Designing a minibinder against ATP synthase subunit delta

The target is ATP synthase subunit delta from Lachnospiraceae, possibly a single domain of it: MSRTGRLYGDSLYDLAAGEGLEEAIREQMEQIRELFRENPAYVKLLSQPVIPLEERKKLIEEAFGSQAERYLVNFLKLLCDRGLLREYPECCRAFAARYDRDRGIVRAEAVSAVRLSEEQMEALRKKLEKFSGRQVKLSQRLDPGVLGGLRVEMEGKSLDGTVKGRLQGIAEKLNEMT

The starting binder is: SNEERDELIKEIDELLEEARARGFFNLAILLIVLRFRLREYAEDGSEEAKEIRKEYAEVKKEFEEEKAQ

In silico complex, binder last:
Amino acid sequence: MSRTGRLYGDSLYDLAAGEGLEEAIREQMEQIRELFRENPAYVKLLSQPVIPLEERKKLIEEAFGSQAERYLVNFLKLLCDRGLLREYPECCRAFAARYDRDRGIVRAEAVSAVRLSEEQMEALRKKLEKFSGRQVKLSQRLDPGVLGGLRVEMEGKSLDGTVKGRLQGIAEKLNEMT
Amino acid sequence: SNEERDELIKEIDELLEEARARGFFNLAILLIVLRFRLREYAEDGSEEAKEIRKEYAEVKKEFEEEKAQ
């Protein structure tokens, strides 16, 4: 897991929140993340050492500089300057986590051997909300290797043994609903 | 010796400026990549030049569709 990407993403969030721009920047970060995924040739250009750094920064300005938030454009240039463009997805994840946390939202992931139905996911989400006292955005991931059939990760961490015991009843209830 | 290539680069730069002004980020990125390929690979008459012109026509069509919305 990238500590560097988290640090840079958190730093951008602090700047964005200080200016009231966190929603706009979150949206643009996600848009740009998808654009990078869809356009690997462009990302390769930005990462080419034979292209001078100032020219690579100009490519960023040409694509985004007129309509994207200035803090975000400068952030992309900084990542390019530091050779950290590969960390950009982690920067986005850290920014989004801070955005959700400041709004009373926690992200959780159900890692299960068998795909959970929408009804099962809603039941799990409600139990996690009661446990955490916060609004929960719950997603799922399949992992056939999960012992016991279900693991829950909250804010990027597996729940500890004490919390695990409290959630054991949830796993059993979910199995009953199948 | 590459007069057609240089003219196309000029067209791309003009469309890129309009894409920037309108916030059409994906189209701007596609144009940037096409411009690089023209400069690096595409002498007049080459297969690369032909392919790039075909791709440019598609990007220009997408630009006009986006602009019309």
């Amino acid at each position: 897991m990238s500590r560097t990407g988290r640090l840079y993403g958190d730093s951008l969030y602090d700047l964005a929140a200080g200016e009231g721009l966190e929603e706009a920047i979150r949206e643009q970060m996600e848009q740009i993340r998808e654009l990078f995924r869809e356009n690997p040739a462009y990302v390769k250009l930005l990462s080419q050492p034979v292209i001078p750094l100032e020219e690579r920064k100009k490519l960023i300005e040409e694509a985004f500089g007129s309509q994207a938030e200035r803090y975000l454009v400068n952030f992309l240039k900084l990542l390019c300057d530091r050779g950290l463009l590969r960390e950009y997805p982690e920067c986005c994840r850290a920014f989004a986590a801070r955005y959700d946390r400041d709004r009373g939202i926690v992200r959780a992931e159900a890692v299960s051997a068998v795909r959970l139905s929408e009804e099962q996911m809603e039941a799990l989400r409600k139990k996690l909300e009661k446990f955490s006292g916060r609004q929960v955005k719950l997603s799922q991931r399949l992992d056939p290797g999960v012992l016991g059939g279900l693991r829950v990760e909250m804010e990027g961490k597996s729940l500890d043994g004490t919390v695990k015991g409290r959630l054991q009843g949830i796993a059993e209830k979910l199995n009953e609903m199948t | 010796s590459n007069e057609e290539r240089d003219e196309l680069i000029k067209e791309i730069d003009e469309l890129l400026e309009e894409a920037r002004a309108r916030g059409f980020f994906n189209l701007a990125i596609l144009l940037i990549v096409l411009r690089f390929r023209l400069r690096e690979y595409a002498e007049d008459g080459s297969e690369e030049a032909k392919e790039i012109r075909k791709e440019y026509a598609e990007v220009k069509k997408e630009f006009e569709e986006e602009k019309a919305q």

All structures and binding effects described here are computed predictions rather than laboratory measurements.

Problem: How does F36Y+D44P alter the starting binder's interaction with the target?

Solution: The predicted interaction is diminished. Binder Y36 rests against target L45 and I51 just as F36 does, and loop position 44 makes no steady contact either way. The contacts do not explain the loss, though proline may strain the loop.

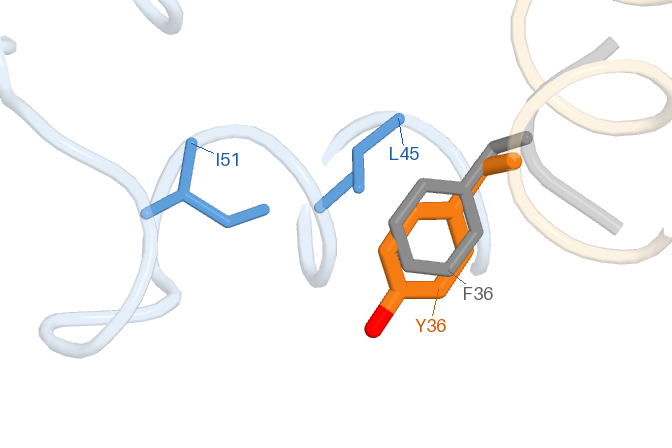
F36Y near target L45 and I51, with the old side chain gray, the new one orange and target residues blue. Dashes in these pictures mark polar contacts in a single prediction; only those that persist from model to model count as bonds in the text.

Problem: What does I29K+R35K+F36K do to the interaction?

Solution: It is predicted to loosen it greatly, leaving no reliable pose. In the binder's second helix, I29 normally sits among target L35, N39, Y42 and F64, R35 forms a salt bridge with target E62, and F36 covers target L45 and I51. Placing charged lysines on the two largely nonpolar patches is probably costly.

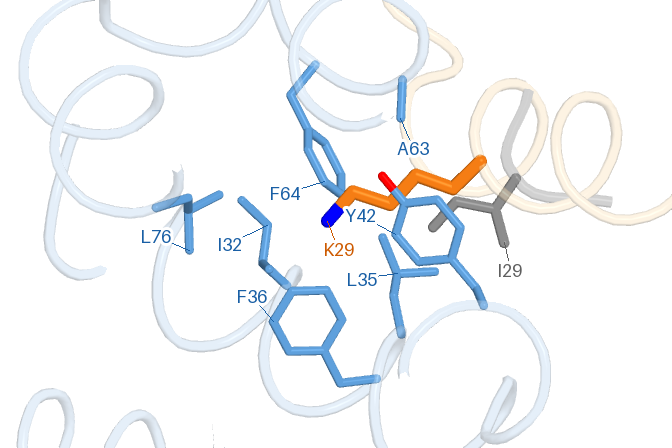
I29K overlaid on the earlier design's pose, near target L35, Y42 and F64.

Problem: With R20H+F36V, would the complex be more or less stable?

Solution: Less stable, by prediction. In the binder's first helix, R20 lies against target E62, whereas H20 hydrogen-bonds to that residue's backbone and touches target A63. The smaller V36 keeps target L45 but trades I51 for L59. Binder A21 loses its bond to target Q67, and binder F25 leaves target Q31 and L35, which may outweigh the gains.

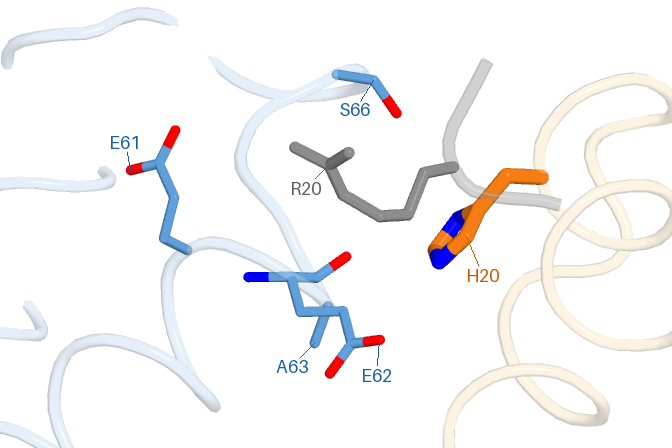
R20H beside target E61, E62, A63 and S66.

Problem: What is the effect of R20Q+N26L on binding?

Solution: Very favourable: predicted binding improves greatly, and this becomes the working design. Binder Q20 stays against target E62 and hydrogen-bonds to the backbone of E61. L26 gives up a hydrogen bond to target N39 but offers target L35 a nonpolar partner. Binder L16 and A28 also gain contact with target E62 and A63, respectively. Either substitution, or both, could be responsible.

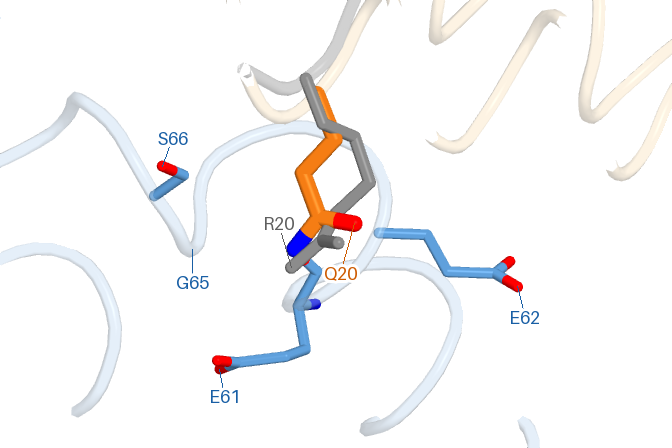
R20Q beside target E61, E62, G65 and S66.

Problem: Which binds more tightly, the A21P+F36T variant or the working design?

Solution: The working design, by a wide predicted margin. The variant cannot be placed with confidence. Proline may distort the first helix where binder A21's backbone bonds to target Q67, and small, polar threonine probably covers target L45 and I51 poorly.

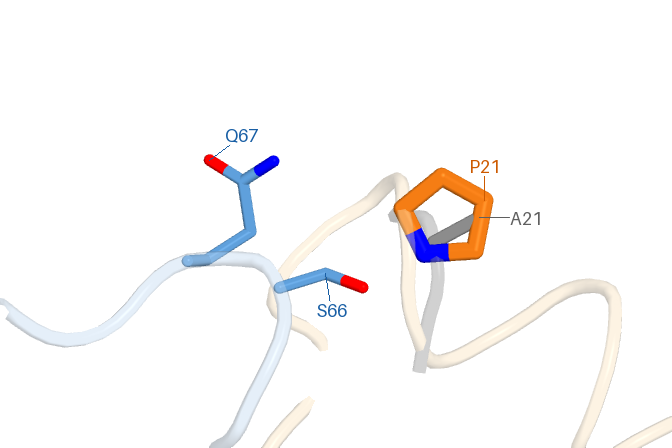
A21P next to target S66 and Q67.

Problem: How does F36Y+D44P alter the interaction now that the binder carries R20Q+N26L?

Solution: The modelled interaction is sharply diminished. Again binder Y36 retains target L45 and I51 while P44 has no lasting contact, so the contacts offer no explanation.

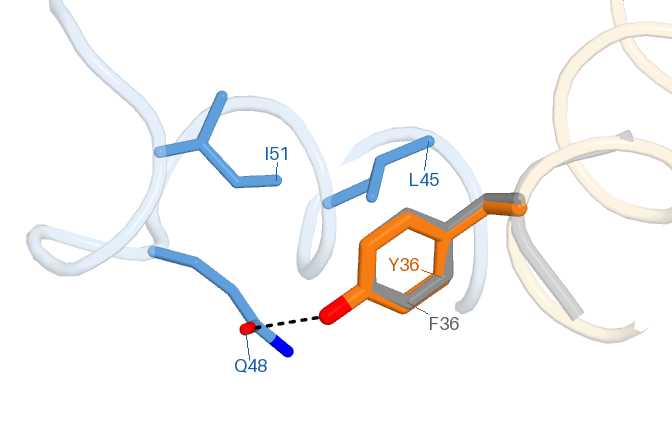
F36Y near target L45, Q48 and I51.

Problem: What does Q20N+L30N+I32F do to the interaction?

Solution: It is expected to loosen it severely, and no dependable pose emerges. Binder I32 fits against target Y42, L59, E62 and A63, where a phenyl ring may be too bulky. The shorter N20 might miss the backbone of target E61, while binder L30 only grazes target N39 to begin with.

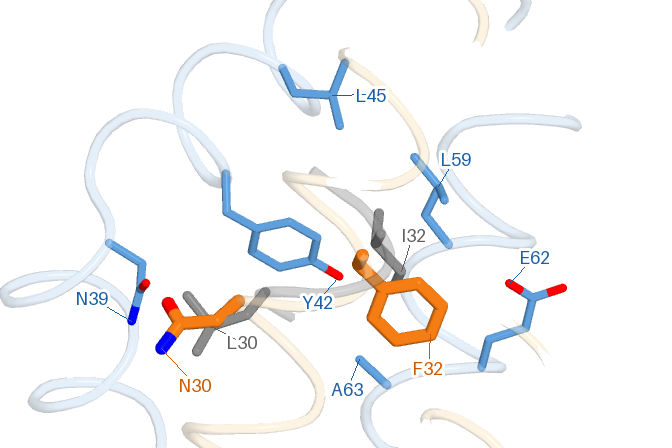
I32F and L30N among target N39, Y42, L59, E62 and A63.

Problem: Would F25I+L27A make the complex more or less stable?

Solution: Much less stable in the model. Binder I25 keeps target L35, F64 and Q67 but misses Q31 and A68, which the broad aromatic ring reaches. Hydrogen bonds to target E61 and Q67 disappear, although one forms to S66. Binder position 27 has no steady contact, so the missing ring is the likelier cause, though it is not tested alone.

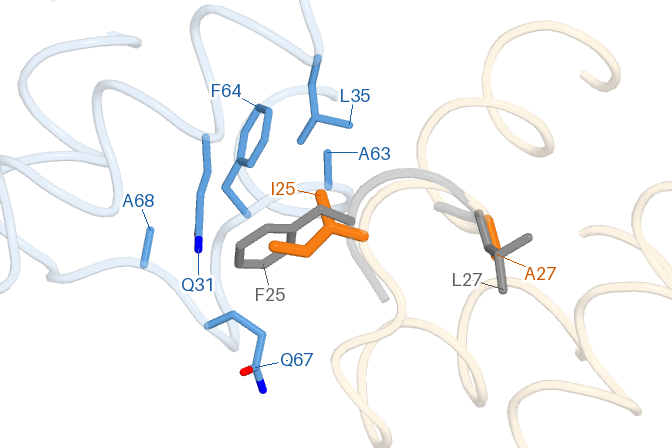
F25I and L27A with target Q31, L35, F64, Q67 and A68.

Problem: How would you characterise the effect of L16V+Q20Y+I29F on binding?

Solution: Very unfavourable: predicted binding suffers badly, and the pose is uncertain. F29 may crowd the site between target L35, Y42 and F64. Y20 removes the amide that bonds to target E61, and V16 shortens a side chain that meets target E62.

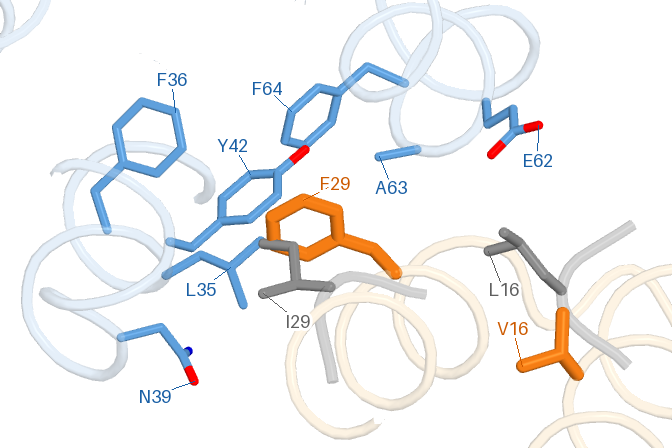
I29F and L16V with target L35, Y42, E62 and F64.

Problem: Between L16S+G23L+I29A and the working design, which binds more tightly?

Solution: The working design is predicted to bind far more tightly; the variant has no well-defined placement. A29 probably leaves a cavity beside target Y42 and F64. Binder S16 may lose target E62, and replacing G23, near target Q67, may hinder the turn of the binder's loop.

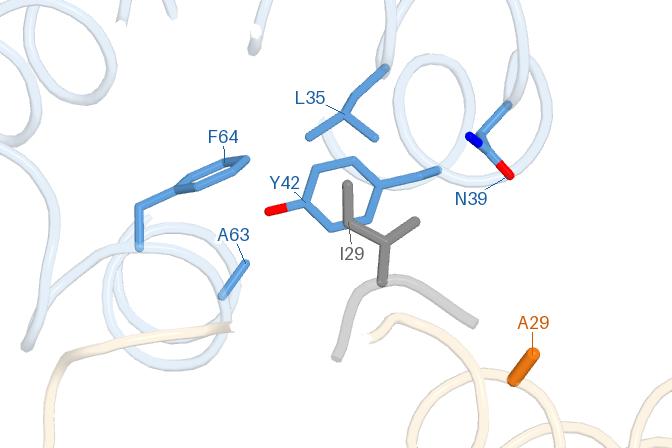
I29A overlaid on the earlier design's pose, near target L35, N39, Y42 and F64.

Problem: How does I29T+L30F+R35H alter the interaction?

Solution: The computed interaction is greatly diminished, with no trustworthy pose to inspect. T29 would bring a hydroxyl into a mostly nonpolar site, and short, largely neutral H35 is unlikely to keep the salt bridge to target E62. The role of peripheral F30 is unclear.

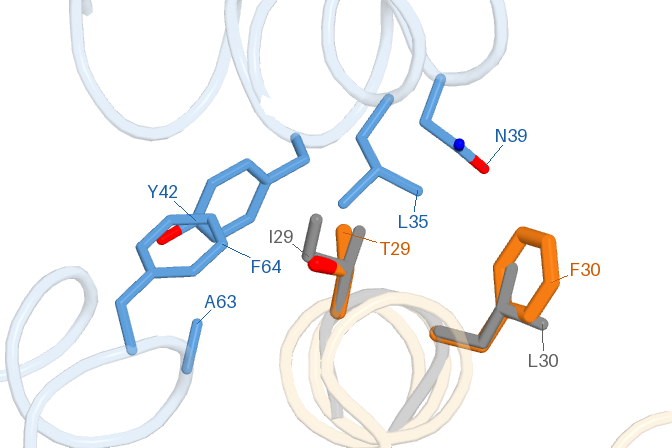
I29T and L30F overlaid on the earlier design's pose, near target L35, N39, Y42 and F64.

Problem: What does A28N+F36Y+E66K do to the interaction?

Solution: It tightens the predicted interaction, and all three substitutions join the working design. Binder N28 keeps contact with target A63 and adds a hydrogen bond to its backbone, a plausible source of the gain. Y36 still meets target L45 and I51, and K66, in the third helix, has no steady contact. Binder Q20 now bonds to target E62 and S66 instead of E61, while binder L16 and I32 lose their packing with target E62 and L59, respectively. Tyrosine's acceptance here suggests that D44P drives the losses seen with F36Y+D44P.

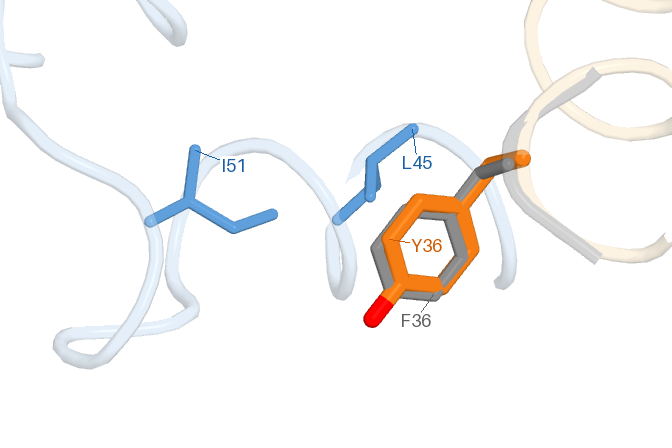
F36Y beside target L45 and I51.

Problem: If R22H+F25I went into the binder, would the complex be more or less stable?

Solution: Less stable, as modelled. Binder position 22 only brushes target Q67 either way. I25 again misses target Q31 and A68, and binder A21 again loses its bond to target Q67, strengthening the case for the ring.

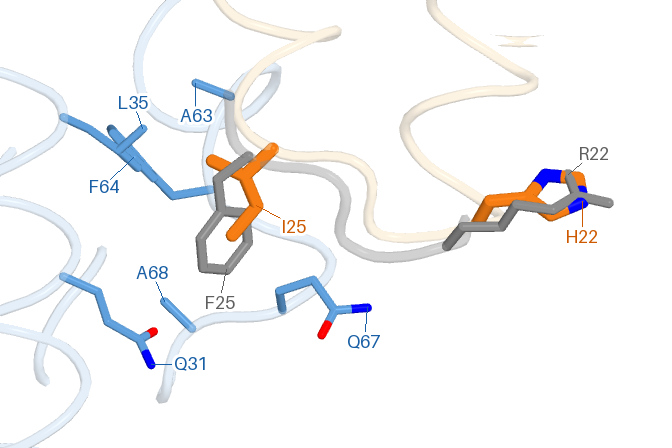
F25I and R22H with target Q31, L35, F64, Q67 and A68.

Problem: What effect does L26Y+I29V have on binding?

Solution: Unfavourable: predicted binding suffers. Binder L26 rests on target L35, whereas Y26 merely skims L35, E38 and N39. The shorter V29 no longer reaches target F64, and binder F25 loses target L35. Together these suggest looser hydrophobic packing.

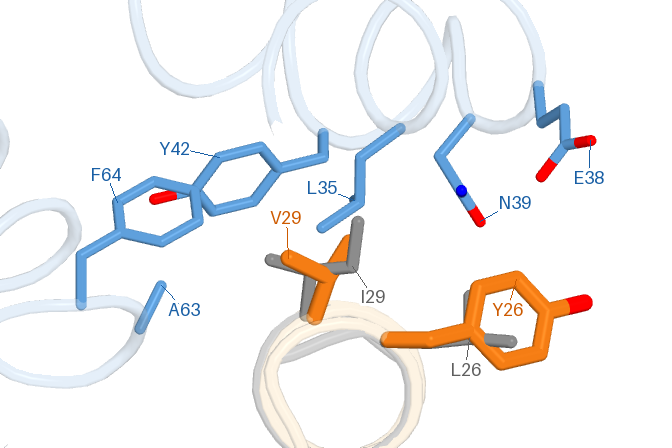
I29V and L26Y near target L35, E38, N39, Y42 and F64.

Problem: Which holds the target more tightly, L30Q+R35V+Y36L or the working design?

Solution: The working design, by a large computed margin, and the variant's pose is unresolved. V35 cannot form a salt bridge with target E62, and L36 may cover target L45 and I51 less well than a ring. Binder position 30, at the edge near target N39, probably matters less.

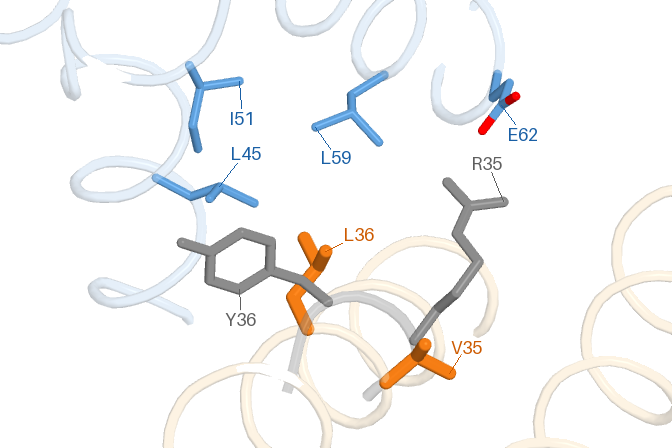
Y36L and R35V with target L45, I51, L59 and E62.

Problem: How does L16F+Q20E+A21V alter the interaction?

Solution: The predicted interaction is much diminished. Binder F16 gains contact with target E62, but E20 loses its hydrogen bond and packing there, perhaps through charge repulsion, keeping only its backbone bond to target S66. V21 loses the bond to target Q67.

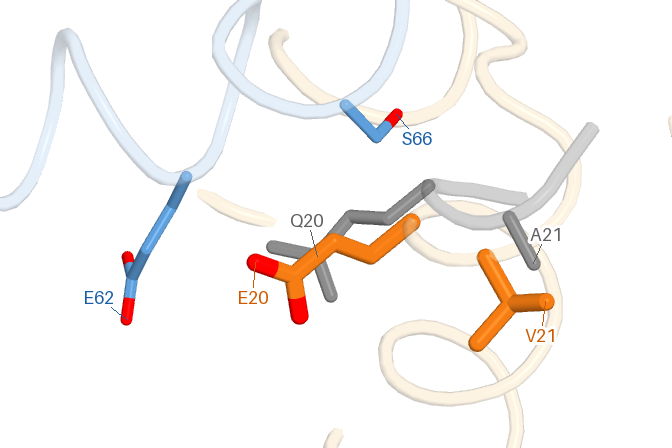
Q20E and A21V beside target E62 and S66.

The best design overall carries R20Q+N26L+A28N+F36Y+E66K and is predicted to bind far better than the start, with a confidently modelled interface: SNEERDELIKEIDELLEEAQARGFFLLNILLIVLRYRLREYAEDGSEEAKEIRKEYAEVKKEFEEKKAQ

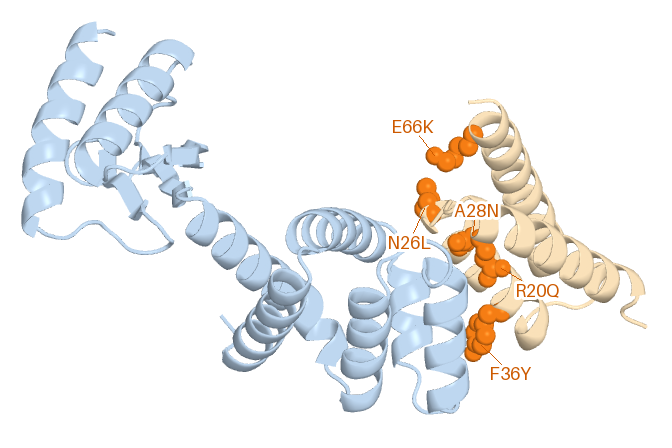
The final complex, with the target pale blue, the binder pale orange and side chains that differ from the start as orange spheres.

The predictions favour a closely fitted hydrophobic face on the binder's second helix. That means aromatic F25 spanning target Q31, F64 and A68, L26 on target L35, I29 reaching target F64, I32 and V33 against target Y42, and phenylalanine or tyrosine at 36 over target L45 and I51. Around this face they favour polar links: neutral amides at binder 20 and 28 bonding to the backbone of target E62 and A63, binder A21's backbone bonding to target Q67, and binder R35 pairing with target E62.

They disfavour resizing I29 or making it polar, enlarging I32, removing the rings at 25 and 36, replacing R35, placing an acid at 20, and putting proline at 21 or 44. Because every variant combines substitutions, each of these single-position preferences remains an inference.